Reading the edits to a nanobody against a DUF3143 protein

The binder covers a patch of helix, strand and loop near the C-terminal end of its target, a DUF3143 domain-containing protein from Cyanobacteriota. All structures and binding changes here are computed by a model, and none is measured.

Target: MNFPSADTPLYNHPLPLIEEWLDNLGCKQDPEELHCWSIETPQWQAKIALDVEEITVSYLNAGDNNGDLTRSFPYSLSREDIEAAVFSGP

Starting nanobody: QVQLQESGGGLVQAGGSLRLSCAASGRTSSLNNMGWFRQAPGKEREFVATVNWGDGNTVYADFVKGRFTLSRDNAKNMVYLQMNSLKPEDTAVYYCGAKAYDASSRHEELYDYWGQGTQVTVSS

Numbering runs sequentially along each chain, without an antibody scheme. Every edit is to the binder, in CDR3 unless noted, and each mutant is built on and compared with the best design so far.

Should I expect A103K to leave predicted binding intact, or change it? Ala103 rests against the target's Asp81.

Prediction: Change it, much for the worse. The model cannot place the binder reliably. Lysine could in principle pair with aspartate, but may be too long for this spot.

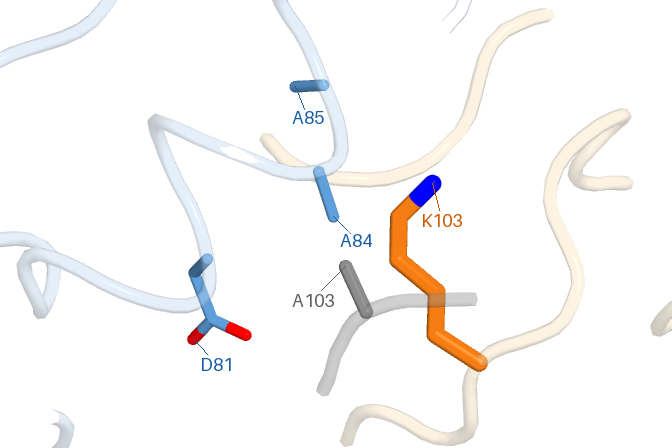
A103K overlaid on the earlier pose near Asp81, Ala84 and Ala85, with the old side chain gray, the new one orange and target residues blue. Dashes in these pictures mark polar contacts in a single prediction; the discussion ignores those that don't recur across predictions.

Indicate whether Y101M raises, lowers or preserves modelled binding. Tyr101 lies across the target's helix at Ala84, Ala85 and Ser88.

Prediction: Lowers it sharply, leaving no dependable pose. Those small residues probably offer a flat surface that a ring covers better than a flexible chain.

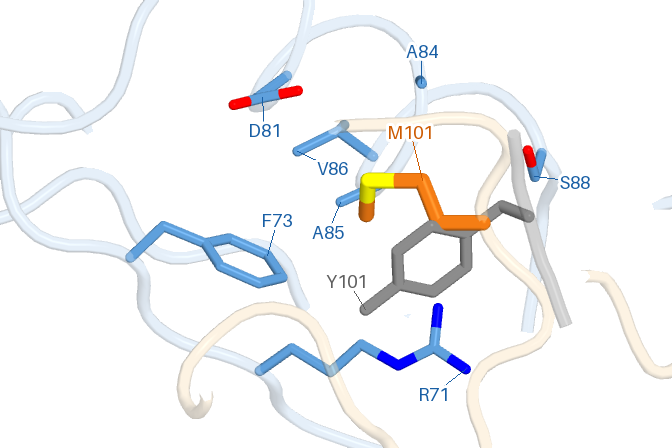
Y101M overlaid on the earlier pose near Ala84, Ala85 and Ser88.

Is the L110I mutant predicted to bind less or more avidly? Leu110 nestles against the target's Phe73, Leu77 and Asp81.

Prediction: Far less avidly, and its placement is uncertain. Isoleucine is equally hydrophobic but branches nearer the backbone, so shape seems to matter here.

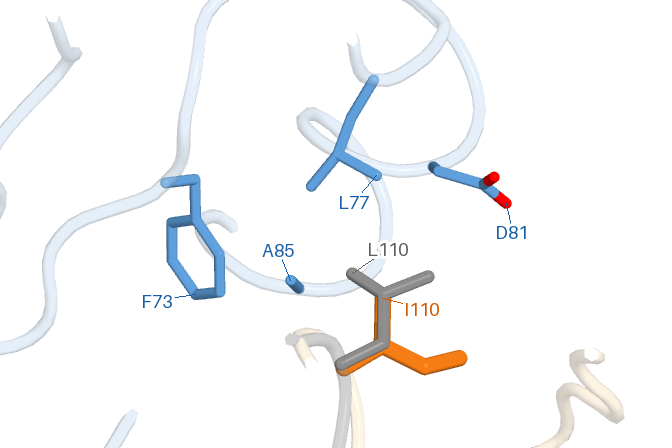
L110I overlaid on the earlier pose near Phe73, Leu77 and Asp81.

How does H107K look for computed binding? His107 leans on the target's Leu77.

Prediction: Poor; binding deteriorates, and no convincing complex forms. A charged, flexible chain is probably a worse cover for leucine than the histidine ring.

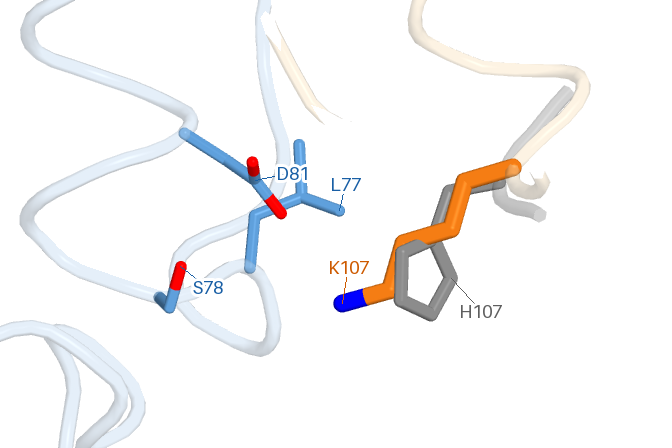
H107K near Leu77, Ser78 and Asp81.

Rate N32Y+S105D as positive, negative or null for predicted affinity. Neither Asn32, in CDR1, nor Ser105 touches the target consistently.

Prediction: Positive, most likely, and both edits are kept. The new residues make no lasting contact either, so contacts do not explain the gain, and neither edit can be credited alone.

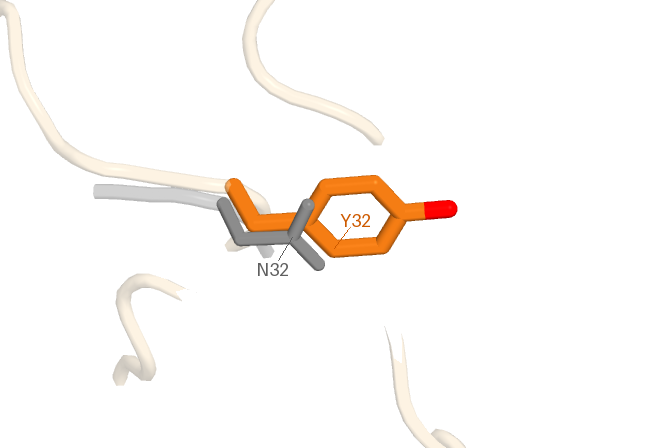
N32Y, with no target residue close enough to draw.

Should I expect D102H+R106Y to leave modelled binding intact, or change it? Asp102 grazes the target's Ala84, while Arg106 has no regular partner there.

Prediction: Change it, greatly for the worse. The pose becomes unreliable. Replacing two charged residues with rings may disturb the loop, though their effects cannot be separated here.

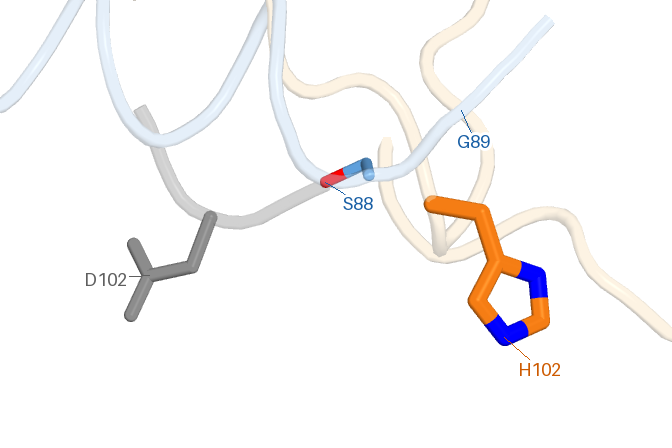
D102H overlaid on the earlier pose near Ser88 and Gly89.

Indicate whether D112P raises, lowers or preserves predicted binding. Asp112 forms a salt bridge with the target's Arg71.

Prediction: Raises it, and Pro112 is carried forward. The salt bridge gives way to a faint touch on Arg71. Proline restricts the backbone, and a steadier CDR3 may be worth more than the charge pair.

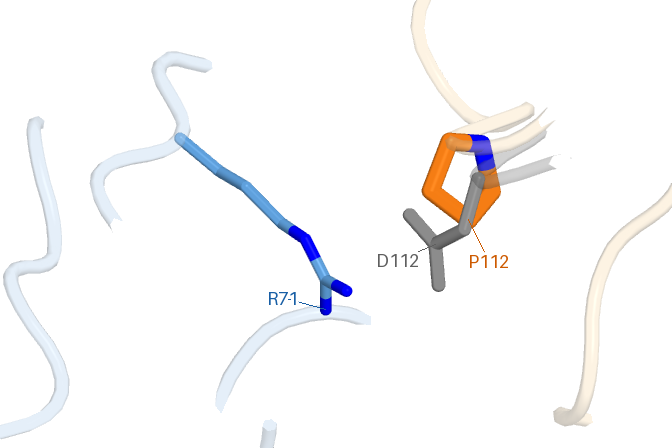
D112P beside Arg71.

Is S104N+Y113L expected to bind less or more avidly? Ser104 now hydrogen-bonds to the target's Asp81 through both backbone and side chain, and Tyr113 brushes Arg71.

Prediction: Much less avidly. The binder shifts, Asn104 keeps only the backbone bond, and Leu113 has no stable target contact. Losing the serine hydroxyl is a plausible cause, but either edit could contribute.

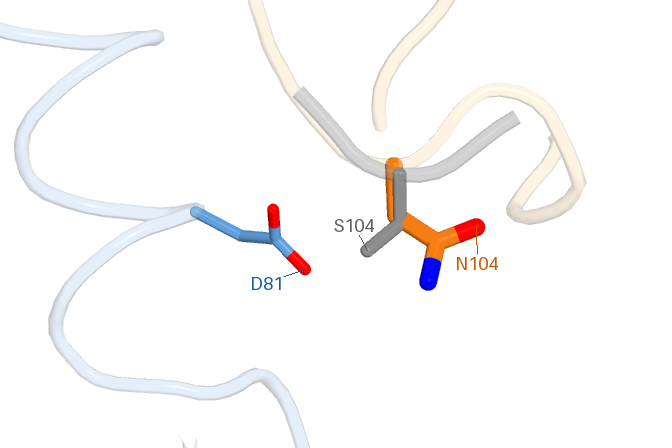
S104N beside Asp81.

How does S104A look for modelled binding? Ser104 holds the target's Asp81 with backbone and side-chain hydrogen bonds.

Prediction: Poor; binding falls steeply. Ala104 retains only the backbone bond. Since this edit removes just the hydroxyl, that group's bond to the carboxylate appears to be an anchor.

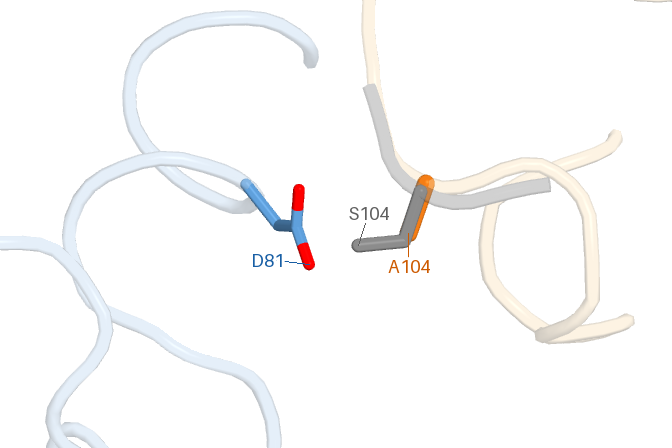
S104A beside Asp81.

Rate Y101L+A103M as positive, negative or null for computed affinity. Tyr101 covers the target's Ala84, Ala85 and Ser88, and Ala103 meets Asp81.

Prediction: Strongly negative, most likely, with no trustworthy pose. Ring loss at 101 and added length at 103 each echo an earlier setback, so either may be responsible.

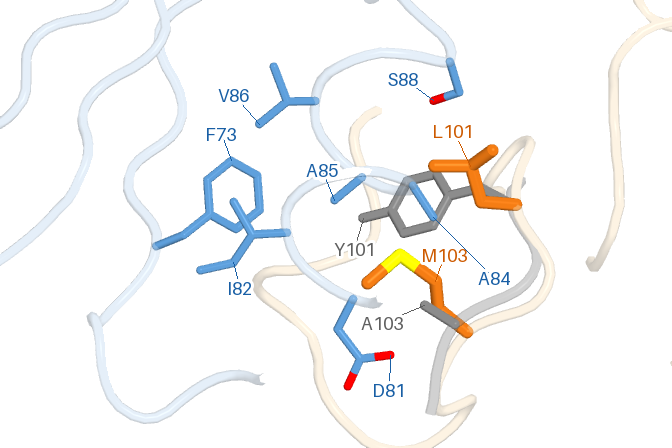
Y101L+A103M near Asp81, Ala84, Ala85 and Ser88.

Should I expect P112E to leave predicted binding intact, or change it? Pro112 only skims the target's Arg71.

Prediction: Change it, markedly for the worse. Glu112 lies against Arg71 and forms a salt bridge, yet the binder moves. Both acidic residues have now fared worse than proline, suggesting that loop shape outweighs charge here.

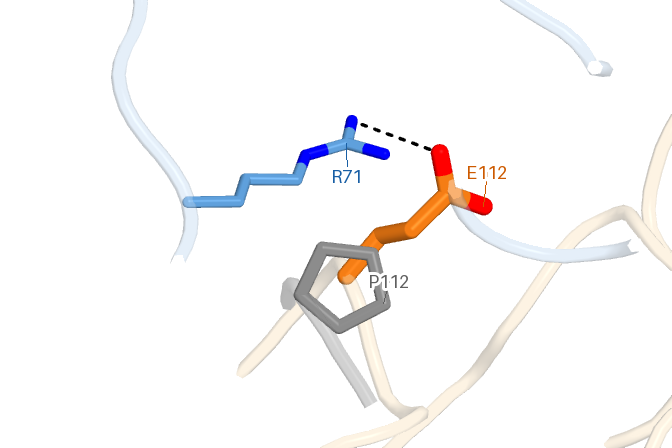
P112E beside Arg71.

Indicate whether Y101F+L110Y raises, lowers or preserves computed binding. Tyr101 sits on the target's Ala84, Ala85 and Ser88, and Leu110 on Phe73, Leu77 and Asp81.

Prediction: Lowers it severely, and the model settles on no clear pose. Phenylalanine preserves the ring, so the likelier trouble is bulky tyrosine at 110, where even isoleucine did badly.

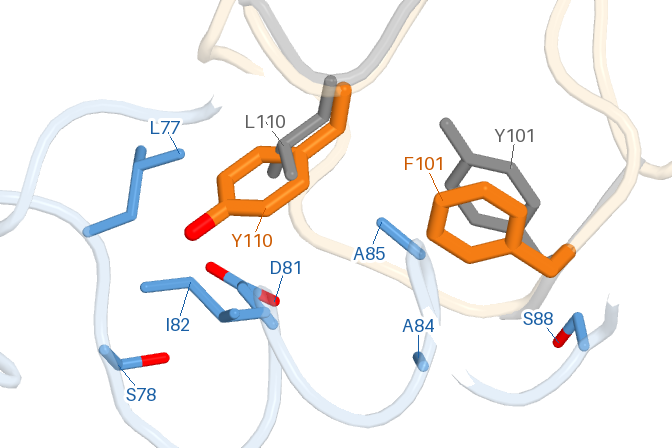
Y101F+L110Y overlaid on the earlier pose near Leu77, Asp81, Ala84, Ala85 and Ser88.

Is S104Y+E109V predicted to bind less or more avidly? Ser104 bonds to the target's Asp81, and Glu109 rests on Pro74.

Prediction: Far less avidly, with its position in doubt. Tyrosine's hydroxyl probably sits too far from the backbone to replace serine's. The valine's share of the loss is unknown.

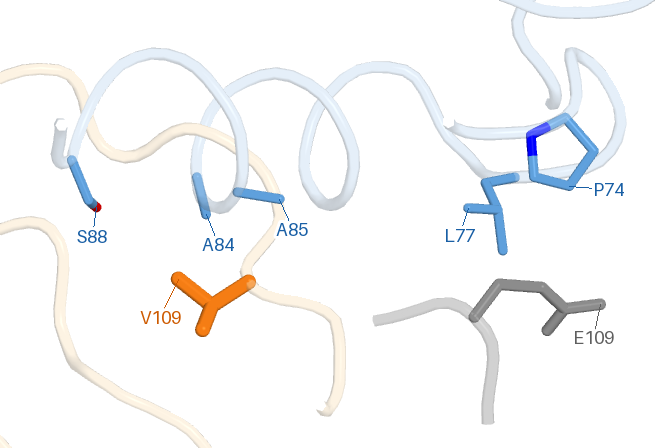
E109V overlaid on the earlier pose near Pro74 and Leu77.

How does K99R+Y101F look for predicted binding? Lys99 makes no sustained target contact, while Tyr101 spans the target's Ala84, Ala85 and Ser88.

Prediction: Promising; binding improves, and both edits stay. Phe101 covers the same residues, Arg99 forms no regular contact, and Ala103 loses touch with Asp81. The tyrosine hydroxyl seems dispensable, though the gain could come from either edit. This also strengthens the suspicion that L110Y caused the earlier loss.

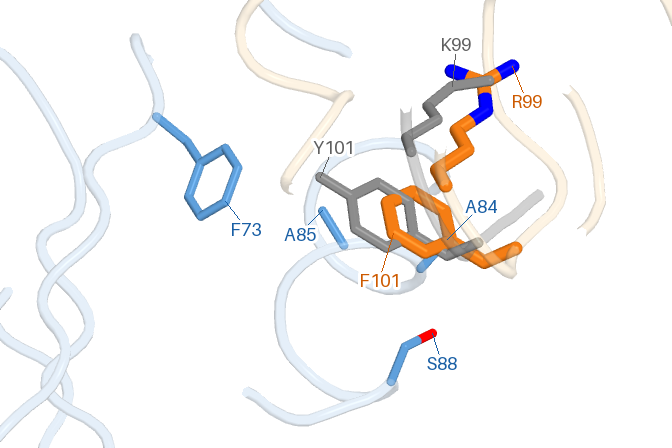
K99R+Y101F near Phe73, Ala84, Ala85 and Ser88.

Rate S104A, on this updated design, as positive, negative or null for modelled affinity. Ser104 still makes both kinds of hydrogen bond to the target's Asp81.

Prediction: Heavily negative, most likely. This time there is no reliable pose at all, so the newly adopted edits apparently cannot make up for the hydroxyl.

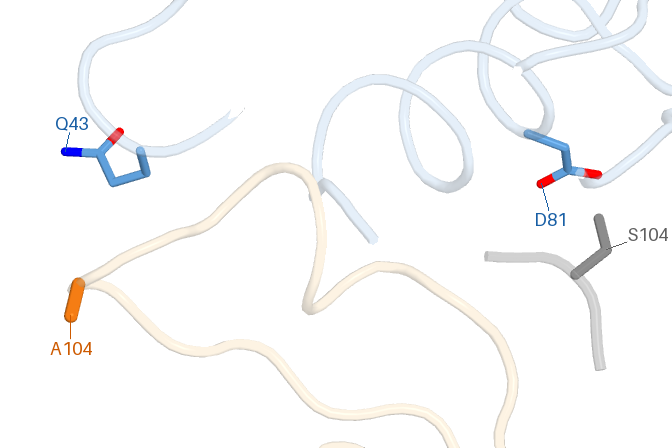
S104A overlaid on the earlier pose near Gln43 and Asp81.

Should I expect N33A+S104A to leave computed binding intact, or change it? Asn33, in CDR1, has no consistent target contact, and Ser104 grips the target's Asp81.

Prediction: Change it, much for the worse. The binder again lacks a credible placement. S104A alone does this too, so little is learned about N33A except that it offers no rescue.

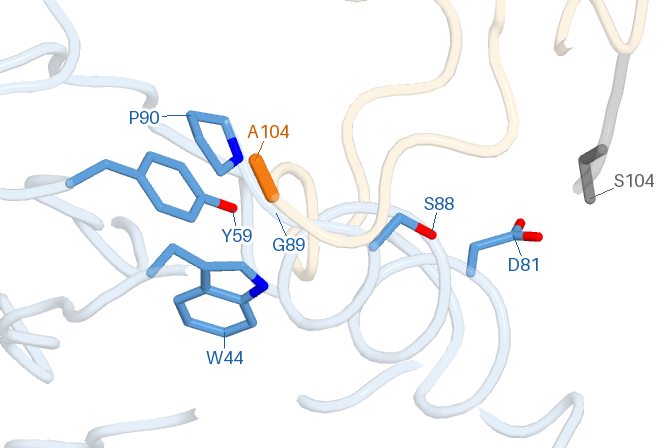
S104A overlaid on the earlier pose near Asp81, Ser88, Gly89 and Pro90.

Indicate whether F101S+E109T raises, lowers or preserves predicted binding. Phe101 lies on the target's Ala84, Ala85 and Ser88, and Glu109 on Pro74.

Prediction: Lowers it drastically, leaving the complex ill defined. Serine is probably too small to cover the helix, although the threonine may also contribute.

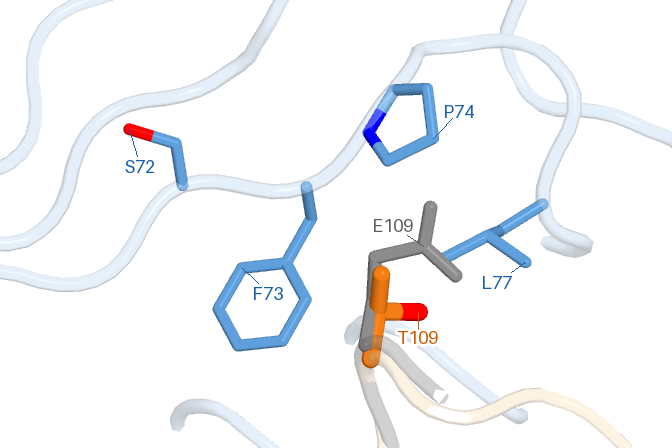
E109T overlaid on the earlier pose near Ser72, Phe73, Pro74 and Leu77.

Is the R106Y mutant expected to bind less or more avidly? Arg106 has no lasting contact with the target.

Prediction: Much less avidly. Tyr106 finds no partner either, while Ala103 regains its contact with the target's Asp81 and Asp105 adds a backbone hydrogen bond to it. These gains do not explain the loss; arginine may support the loop's shape or charge balance.

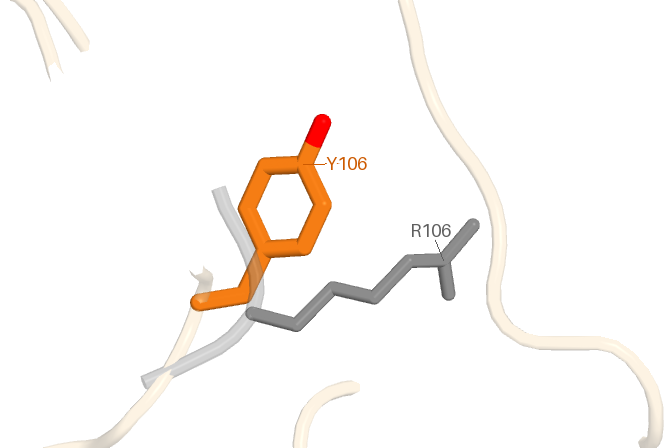
R106Y, with no target residue close enough to draw.

The best design overall carries N32Y+K99R+Y101F+S105D+D112P. It is predicted to bind far better than the starting nanobody, and the model is confident of its interface.

Final nanobody: QVQLQESGGGLVQAGGSLRLSCAASGRTSSLYNMGWFRQAPGKEREFVATVNWGDGNTVYADFVKGRFTLSRDNAKNMVYLQMNSLKPEDTAVYYCGARAFDASDRHEELYPYWGQGTQVTVSS

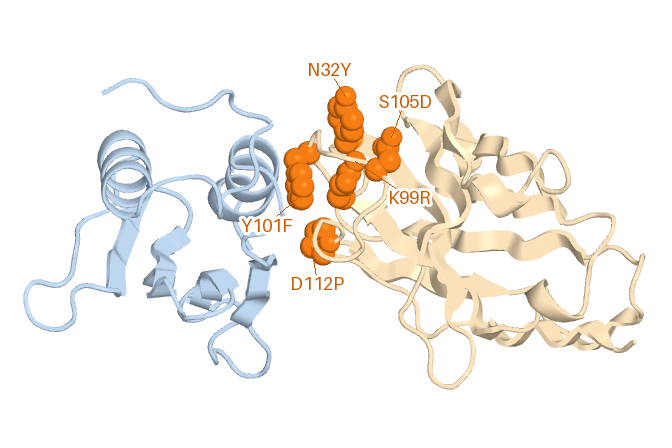
The final complex, with the target pale blue, the binder pale orange and side chains that differ from the start as orange spheres.

For this target, the predictions favor a closely fitted CDR3. At binder position 104 they favor serine, bonding to the target's Asp81 through backbone and hydroxyl. Position 101 suits an aromatic ring over the target's Ala84, Ala85 and Ser88. Position 110 suits leucine against the target's Leu77 and Asp81, and 107 prefers histidine to lysine against Leu77. At 112, proline beside the target's Arg71 does better than an acidic residue. Glu109 rests on the target's Pro74, but was never changed alone, so its requirements remain open.

The predictions argue against long side chains at binder position 103, losing the ring at 101 or the serine at 104, reshaping Leu110, and replacing Arg106 with tyrosine. They also caution against judging by contacts alone, since a design can gain a salt bridge or hydrogen bond and still be predicted to bind worse.